Reading a minibinder's interface with a Schistosoma Vps16_C domain

A tyrosine on one of the target's helices marks this site, alongside a patch rich in leucines and bordered by charged side chains. The target is a Vps16_C domain-containing protein from Schistosoma, possibly just one domain of it, and the binder is a helical protein of 63 residues.

Target sequence: MYRACLFTANIARKSLLSESSVNQPAEDNYLSVIKLVATNLLSNGKINDGIGLLCLIGLQVDACRYLESFDRWDRSVWLAKCTLSIEEHDKVMRRWASYLASSQVNRKDLAILIYVYLEDHSNVLKLLFNLKQYQLAARYLEACRELSLLNTTKETGKYFVFFVLINWDYYYSLSYRDFV

Starting binder: MSELMREIYDFFKENAGEEFAENYYNMLPDEDEESFMKKSRLLVFLYNEEYAEELFDKYDKMS

Every structure here is computed, and every effect comes from comparing modelled complexes, not from measurement.

The binder's second helix lies along the target's Leu110, Leu113 and Tyr117, while its third reaches across to the target's Tyr140 and Leu147. Each step makes one or more swaps in the reference, the best design so far.

Is predicted binding tighter or looser with tyrosine in place of the binder's Glu33? Prediction: tighter. Neither side chain at this third-helix position keeps a steady contact with the target, so the contacts do not explain the gain. Tyr33 is carried forward in the new reference.

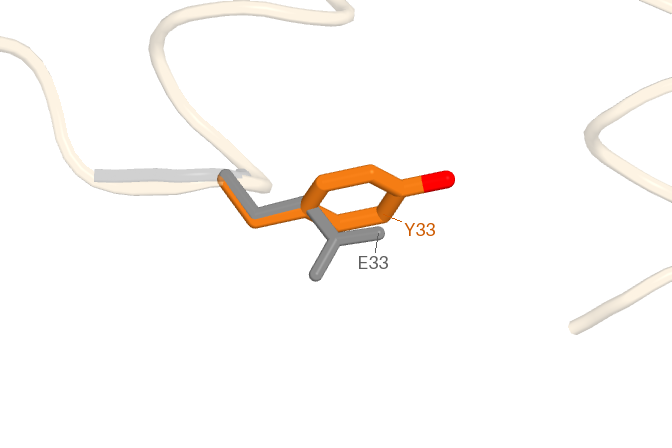
Tyrosine in place of Glu33, with the old side chain gray and the new one orange; target residues, blue in these close-ups, are too distant to appear. Here and below, any dashes link polar atoms that lie close in one sampled model; the text goes by what most predictions agree on, which may be fewer bonds.

Would aspartate in place of Asn23 and valine in place of Leu46 make a stronger or a weaker candidate? Prediction: far weaker, with no reliable docked arrangement. In the reference, Asn23 grazes the target's Trp96, Leu110 and Leu113, and Leu46 rests against its Leu128, Leu136 and Tyr140. A charge beside the first greasy patch or a shorter reach into the second could be responsible.

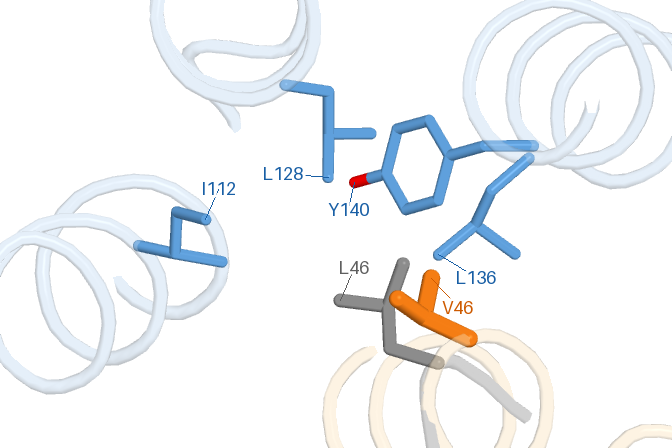
Valine in place of Leu46, overlaid on the reference pose near the target's Leu128, Leu136 and Tyr140.

Which is predicted to bind more strongly, the reference or a variant with methionine in place of Glu19, histidine in place of Phe20, glutamate in place of Tyr24 and alanine in place of Glu31? Prediction: the reference, by far; the variant cannot be placed with confidence. The swaps remove Glu19's salt bridge to the target's Arg107 and the side chain that Glu31 lays against the target's Tyr117. They also replace two rings touching the target's Leu113 with more polar groups. Any of these could matter.

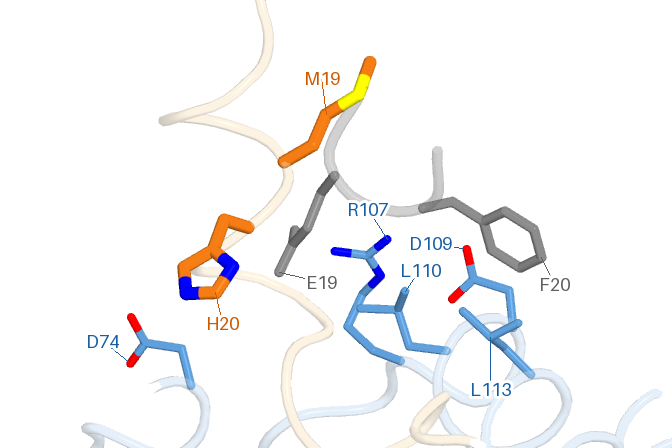
Methionine in place of Glu19 and histidine in place of Phe20, overlaid on the reference pose near the target's Arg107, Asp109, Leu110 and Leu113.

Is the binder expected to hold on more or less avidly with histidine in place of Asn23, phenylalanine in place of Tyr24, leucine in place of Met27 and glutamate in place of Met62? Prediction: apparently neither. His23 sits more firmly against the target's Trp96 and Leu110, but Phe24 eases away from its Leu113. Leu27 trades the target's Ile114 for Met93, and position 62 stays off the interface. Small gains and losses may cancel, and the reference stands.

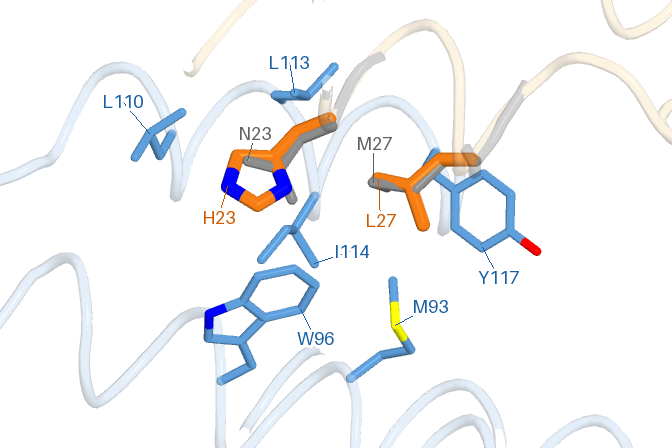
Leucine in place of Met27 and histidine in place of Asn23, with the target's Met93, Trp96, Leu110 and Leu113.

Tighter or looser modelled binding with phenylalanine in place of Leu28? Prediction: neither, really. The old second-helix leucine only brushes the target's Leu113, whereas the ring lies against both Leu113 and Tyr117. The binder's Lys39 meanwhile loses touch with the target's Val116, perhaps offsetting this. The swap is not kept.

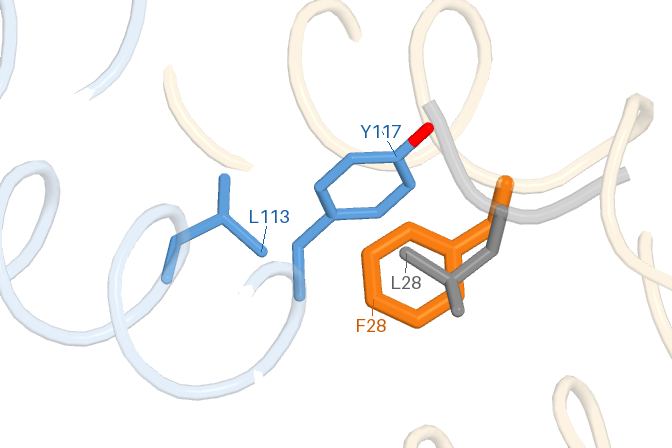
Phenylalanine in place of Leu28, beside the target's Leu113 and Tyr117.

Is the candidate stronger or weaker with methionine in place of Phe20, aspartate in place of Lys38, tyrosine in place of Lys39 and asparagine in place of Tyr47? Prediction: much weaker, and its position on the target is uncertain. In the reference, Phe20 covers the target's Asp109, Leu110 and Leu113, while Tyr47 skims Asp109. Lys38 leans on the target's Leu149, and Lys39 bonds to its Glu119 and the backbone of its Tyr117. With so much disturbed, no single swap can be blamed.

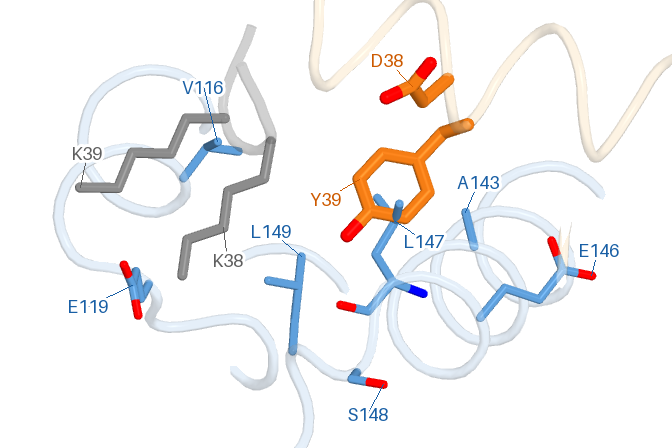
Tyrosine in place of Lys39 and aspartate in place of Lys38, overlaid on the reference pose near the target's Val116, Glu119 and Leu149.

How does a variant with arginine in place of Ala16 and isoleucine in place of Leu46 rank against the reference? Prediction: the reference is expected to bind more strongly. Arg16 forms a salt bridge with the target's Asp109, which alanine hardly reaches, but Ile46 loses the target's Leu128. Like valine, isoleucine branches close to the backbone, which may suit this spot less well than leucine, though neither is tested alone.

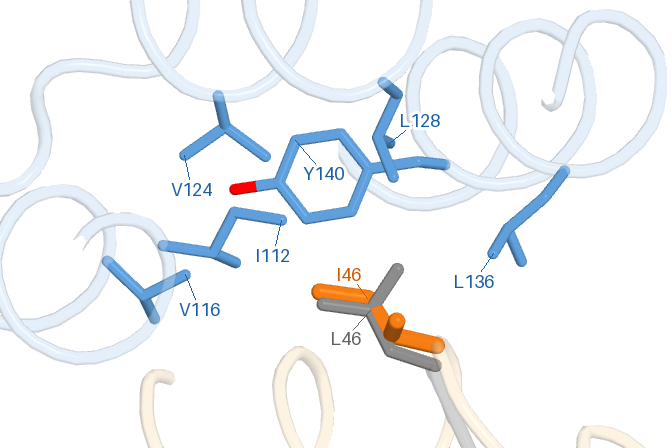
Isoleucine in place of Leu46, among the target's Leu128, Leu136 and Tyr140.

With threonine in place of Leu28 and lysine in place of Glu49, is computed binding more or less avid? Prediction: less avid, it seems. Thr28 gives up a faint contact with the target's Leu113. On the binder's fourth helix, the charge reversal moves a salt bridge from the target's Arg139 to its Glu142. The original pairing may be worth more, or threonine may sit poorly in a helix.

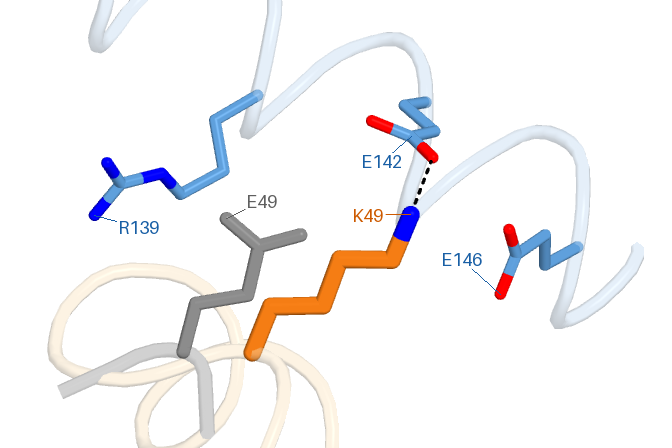
Lysine in place of Glu49, near the target's Arg139, Glu142 and Glu146.

Does predicted binding tighten or loosen with alanine in place of Lys13 and leucine in place of Met27? Prediction: neither. Position 13 makes no lasting target contact either way. Leu27 again exchanges the target's Ile114 for Met93 while keeping Leu113 and Tyr117, suggesting that either hydrophobic side chain serves. The reference stays.

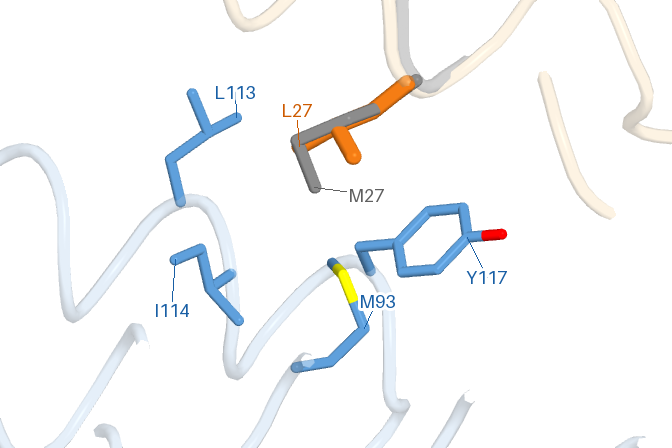
Leucine in place of Met27, with the target's Met93, Leu113, Ile114 and Tyr117.

Would isoleucine in place of Asn23 and leucine in place of Met27 give a stronger or a weaker candidate? Prediction: stronger, it seems. Ile23 nestles against the target's Trp96, Leu110 and Leu113, which asparagine only grazes. Leu27 touches the target's Met93 and Tyr117, and the binder's Glu31 gains a hydrogen bond to that tyrosine. Since the earlier Leu27 variants look neutral, covering the greasy patch with Ile23 is the likelier cause. Both swaps join the reference.

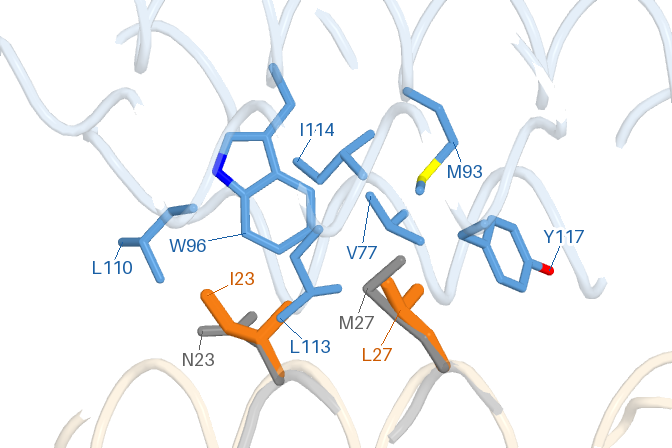
Leucine in place of Met27 and isoleucine in place of Asn23, with the target's Met93, Trp96, Leu110, Leu113 and Tyr117.

Which is expected to bind more strongly, the reference or a variant with glutamate in place of Ala16, tryptophan in place of Leu27, asparagine in place of Ser35 and leucine in place of Arg41? Prediction: the reference, by a wide margin; the variant finds no dependable fit. Trp27 may crowd the space by the target's Met93 and Tyr117, and Glu16 may repel its Asp109. Also altered are Arg41's contact with the target's Leu147 and Ser35's slight one with its Glu119.

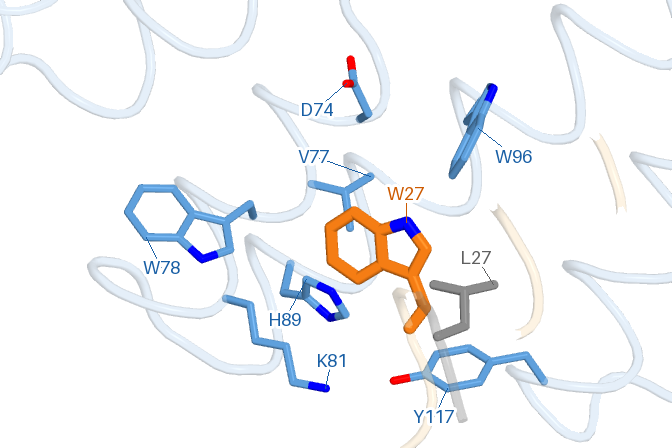
Tryptophan in place of Leu27, overlaid on the reference pose near the target's Lys81, Trp96 and Tyr117.

Is modelled binding more or less avid with isoleucine in place of Leu43 and tryptophan in place of Phe45? Prediction: much less avid. Position 43 still meets the target's Leu113 and Val116, and position 45 its Arg139 and Ala143. These unchanged partners leave the drop unexplained, though the new shapes may fit less comfortably.

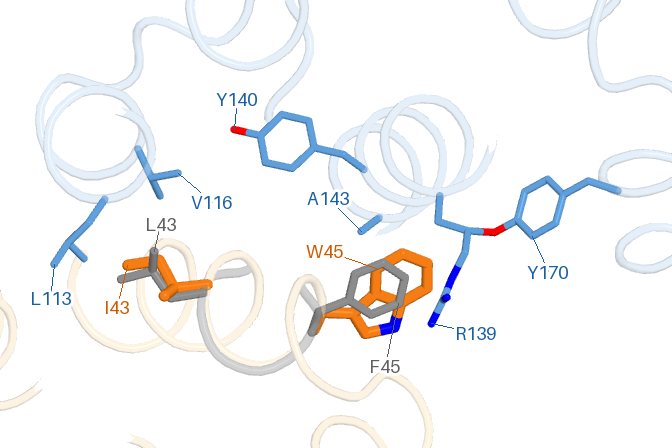
Tryptophan in place of Phe45 and isoleucine in place of Leu43, with the target's Leu113, Val116, Arg139 and Ala143.

Tighter or looser with leucine in place of Glu19, glutamine in place of Phe20, arginine in place of Lys39 and phenylalanine in place of Leu42? Prediction: far looser, with no trustworthy model of the complex. The acid facing the target's Arg107 and the ring over its Leu110 both go, while Arg39 keeps the charge facing its Glu119. Leu42 is enclosed by the target's Val116, Tyr140, Ala143, Cys144, Leu147 and Leu149, where a ring may be too bulky. These effects cannot be separated.

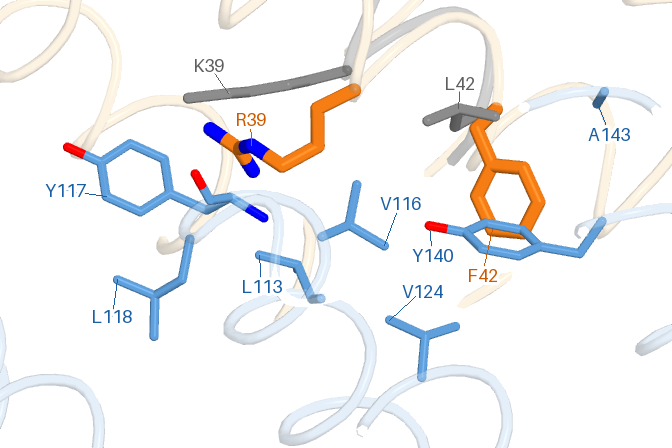
Phenylalanine in place of Leu42 and arginine in place of Lys39, overlaid on the reference pose near the target's Val116, Tyr117, Tyr140 and Ala143.

Does isoleucine in place of Leu43, on its own, make a stronger or a weaker candidate? Prediction: weaker, it seems. It still touches the target's Leu113 and Val116, so the cost plausibly lies in its branching, which also suits a helix less well. The larger drop when Trp45 accompanies it suggests that tryptophan adds a penalty.

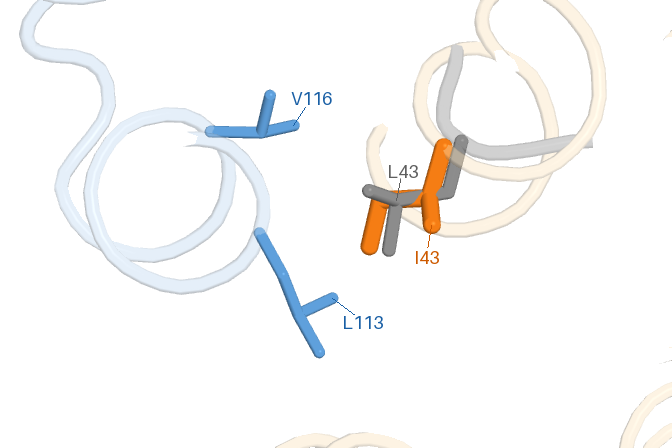
Isoleucine in place of Leu43, against the target's Leu113 and Val116.

How does the reference compare with a variant carrying proline in place of Glu3, phenylalanine in place of Leu28, isoleucine in place of Pro29 and proline in place of Lys39? Prediction: the variant appears stronger. Phe28 settles against the target's Tyr117, while positions 3 and 29 remain off the interface. Pro39 gives up lysine's bonds to the target's Tyr117 and Glu119. Elsewhere, the binder's Glu31 takes over Asp30's salt bridge to the target's Lys81, and its Lys38 gains a hydrogen bond to the backbone of the target's Leu147. Phe28 alone looked neutral in an earlier reference, so the credit stays with the group, and all four swaps are kept.

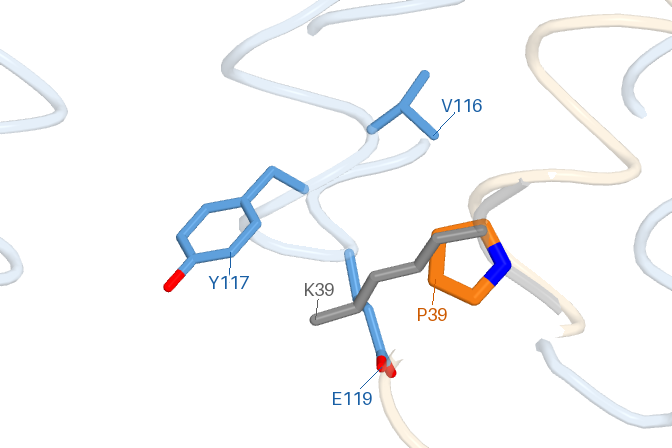
Proline in place of Lys39, near the target's Val116, Tyr117 and Glu119.

This variant is the best overall, predicted to bind far better than the start and with a confidently modelled interface. It carries Pro3, Ile23, Leu27, Phe28, Ile29, Tyr33 and Pro39.

Final binder: MSPLMREIYDFFKENAGEEFAEIYYNLFIDEDYESFMKPSRLLVFLYNEEYAEELFDKYDKMS

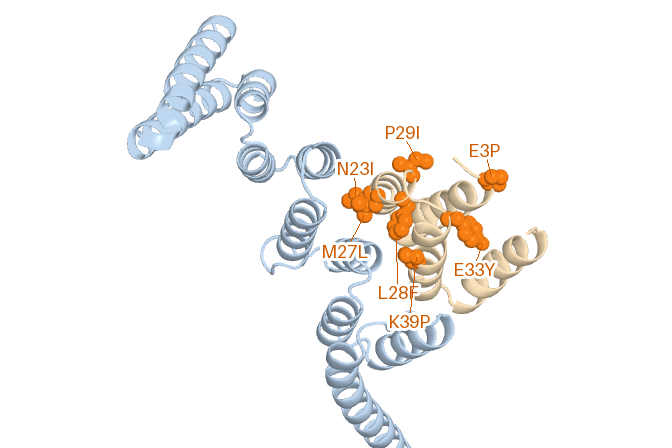
The final complex, with the target pale blue, the binder pale orange and side chains that differ from the start as orange spheres.

For this target, the predictions favor a hydrophobic second helix on the binder: Phe20 and Ile23 over the target's Leu110 and Leu113, with Ile23 also reaching its Trp96, and leucine or methionine at 27 beside its Tyr117. On the binder's third helix, they favor keeping leucines at 42, 43 and 46 and phenylalanine at 45. Around the rim, the binder's Glu19, Glu31 and Glu49 pair with the target's Arg107, Lys81 and Arg139, whereas the salt bridge from binder position 39 appears dispensable.

The clearest thing to avoid is isoleucine at binder position 43. On evidence from combined swaps only, the predictions also disfavor early branching at 46, bulkier side chains at 27, 42 and 45, a charge at 23, and losing the ring at 20.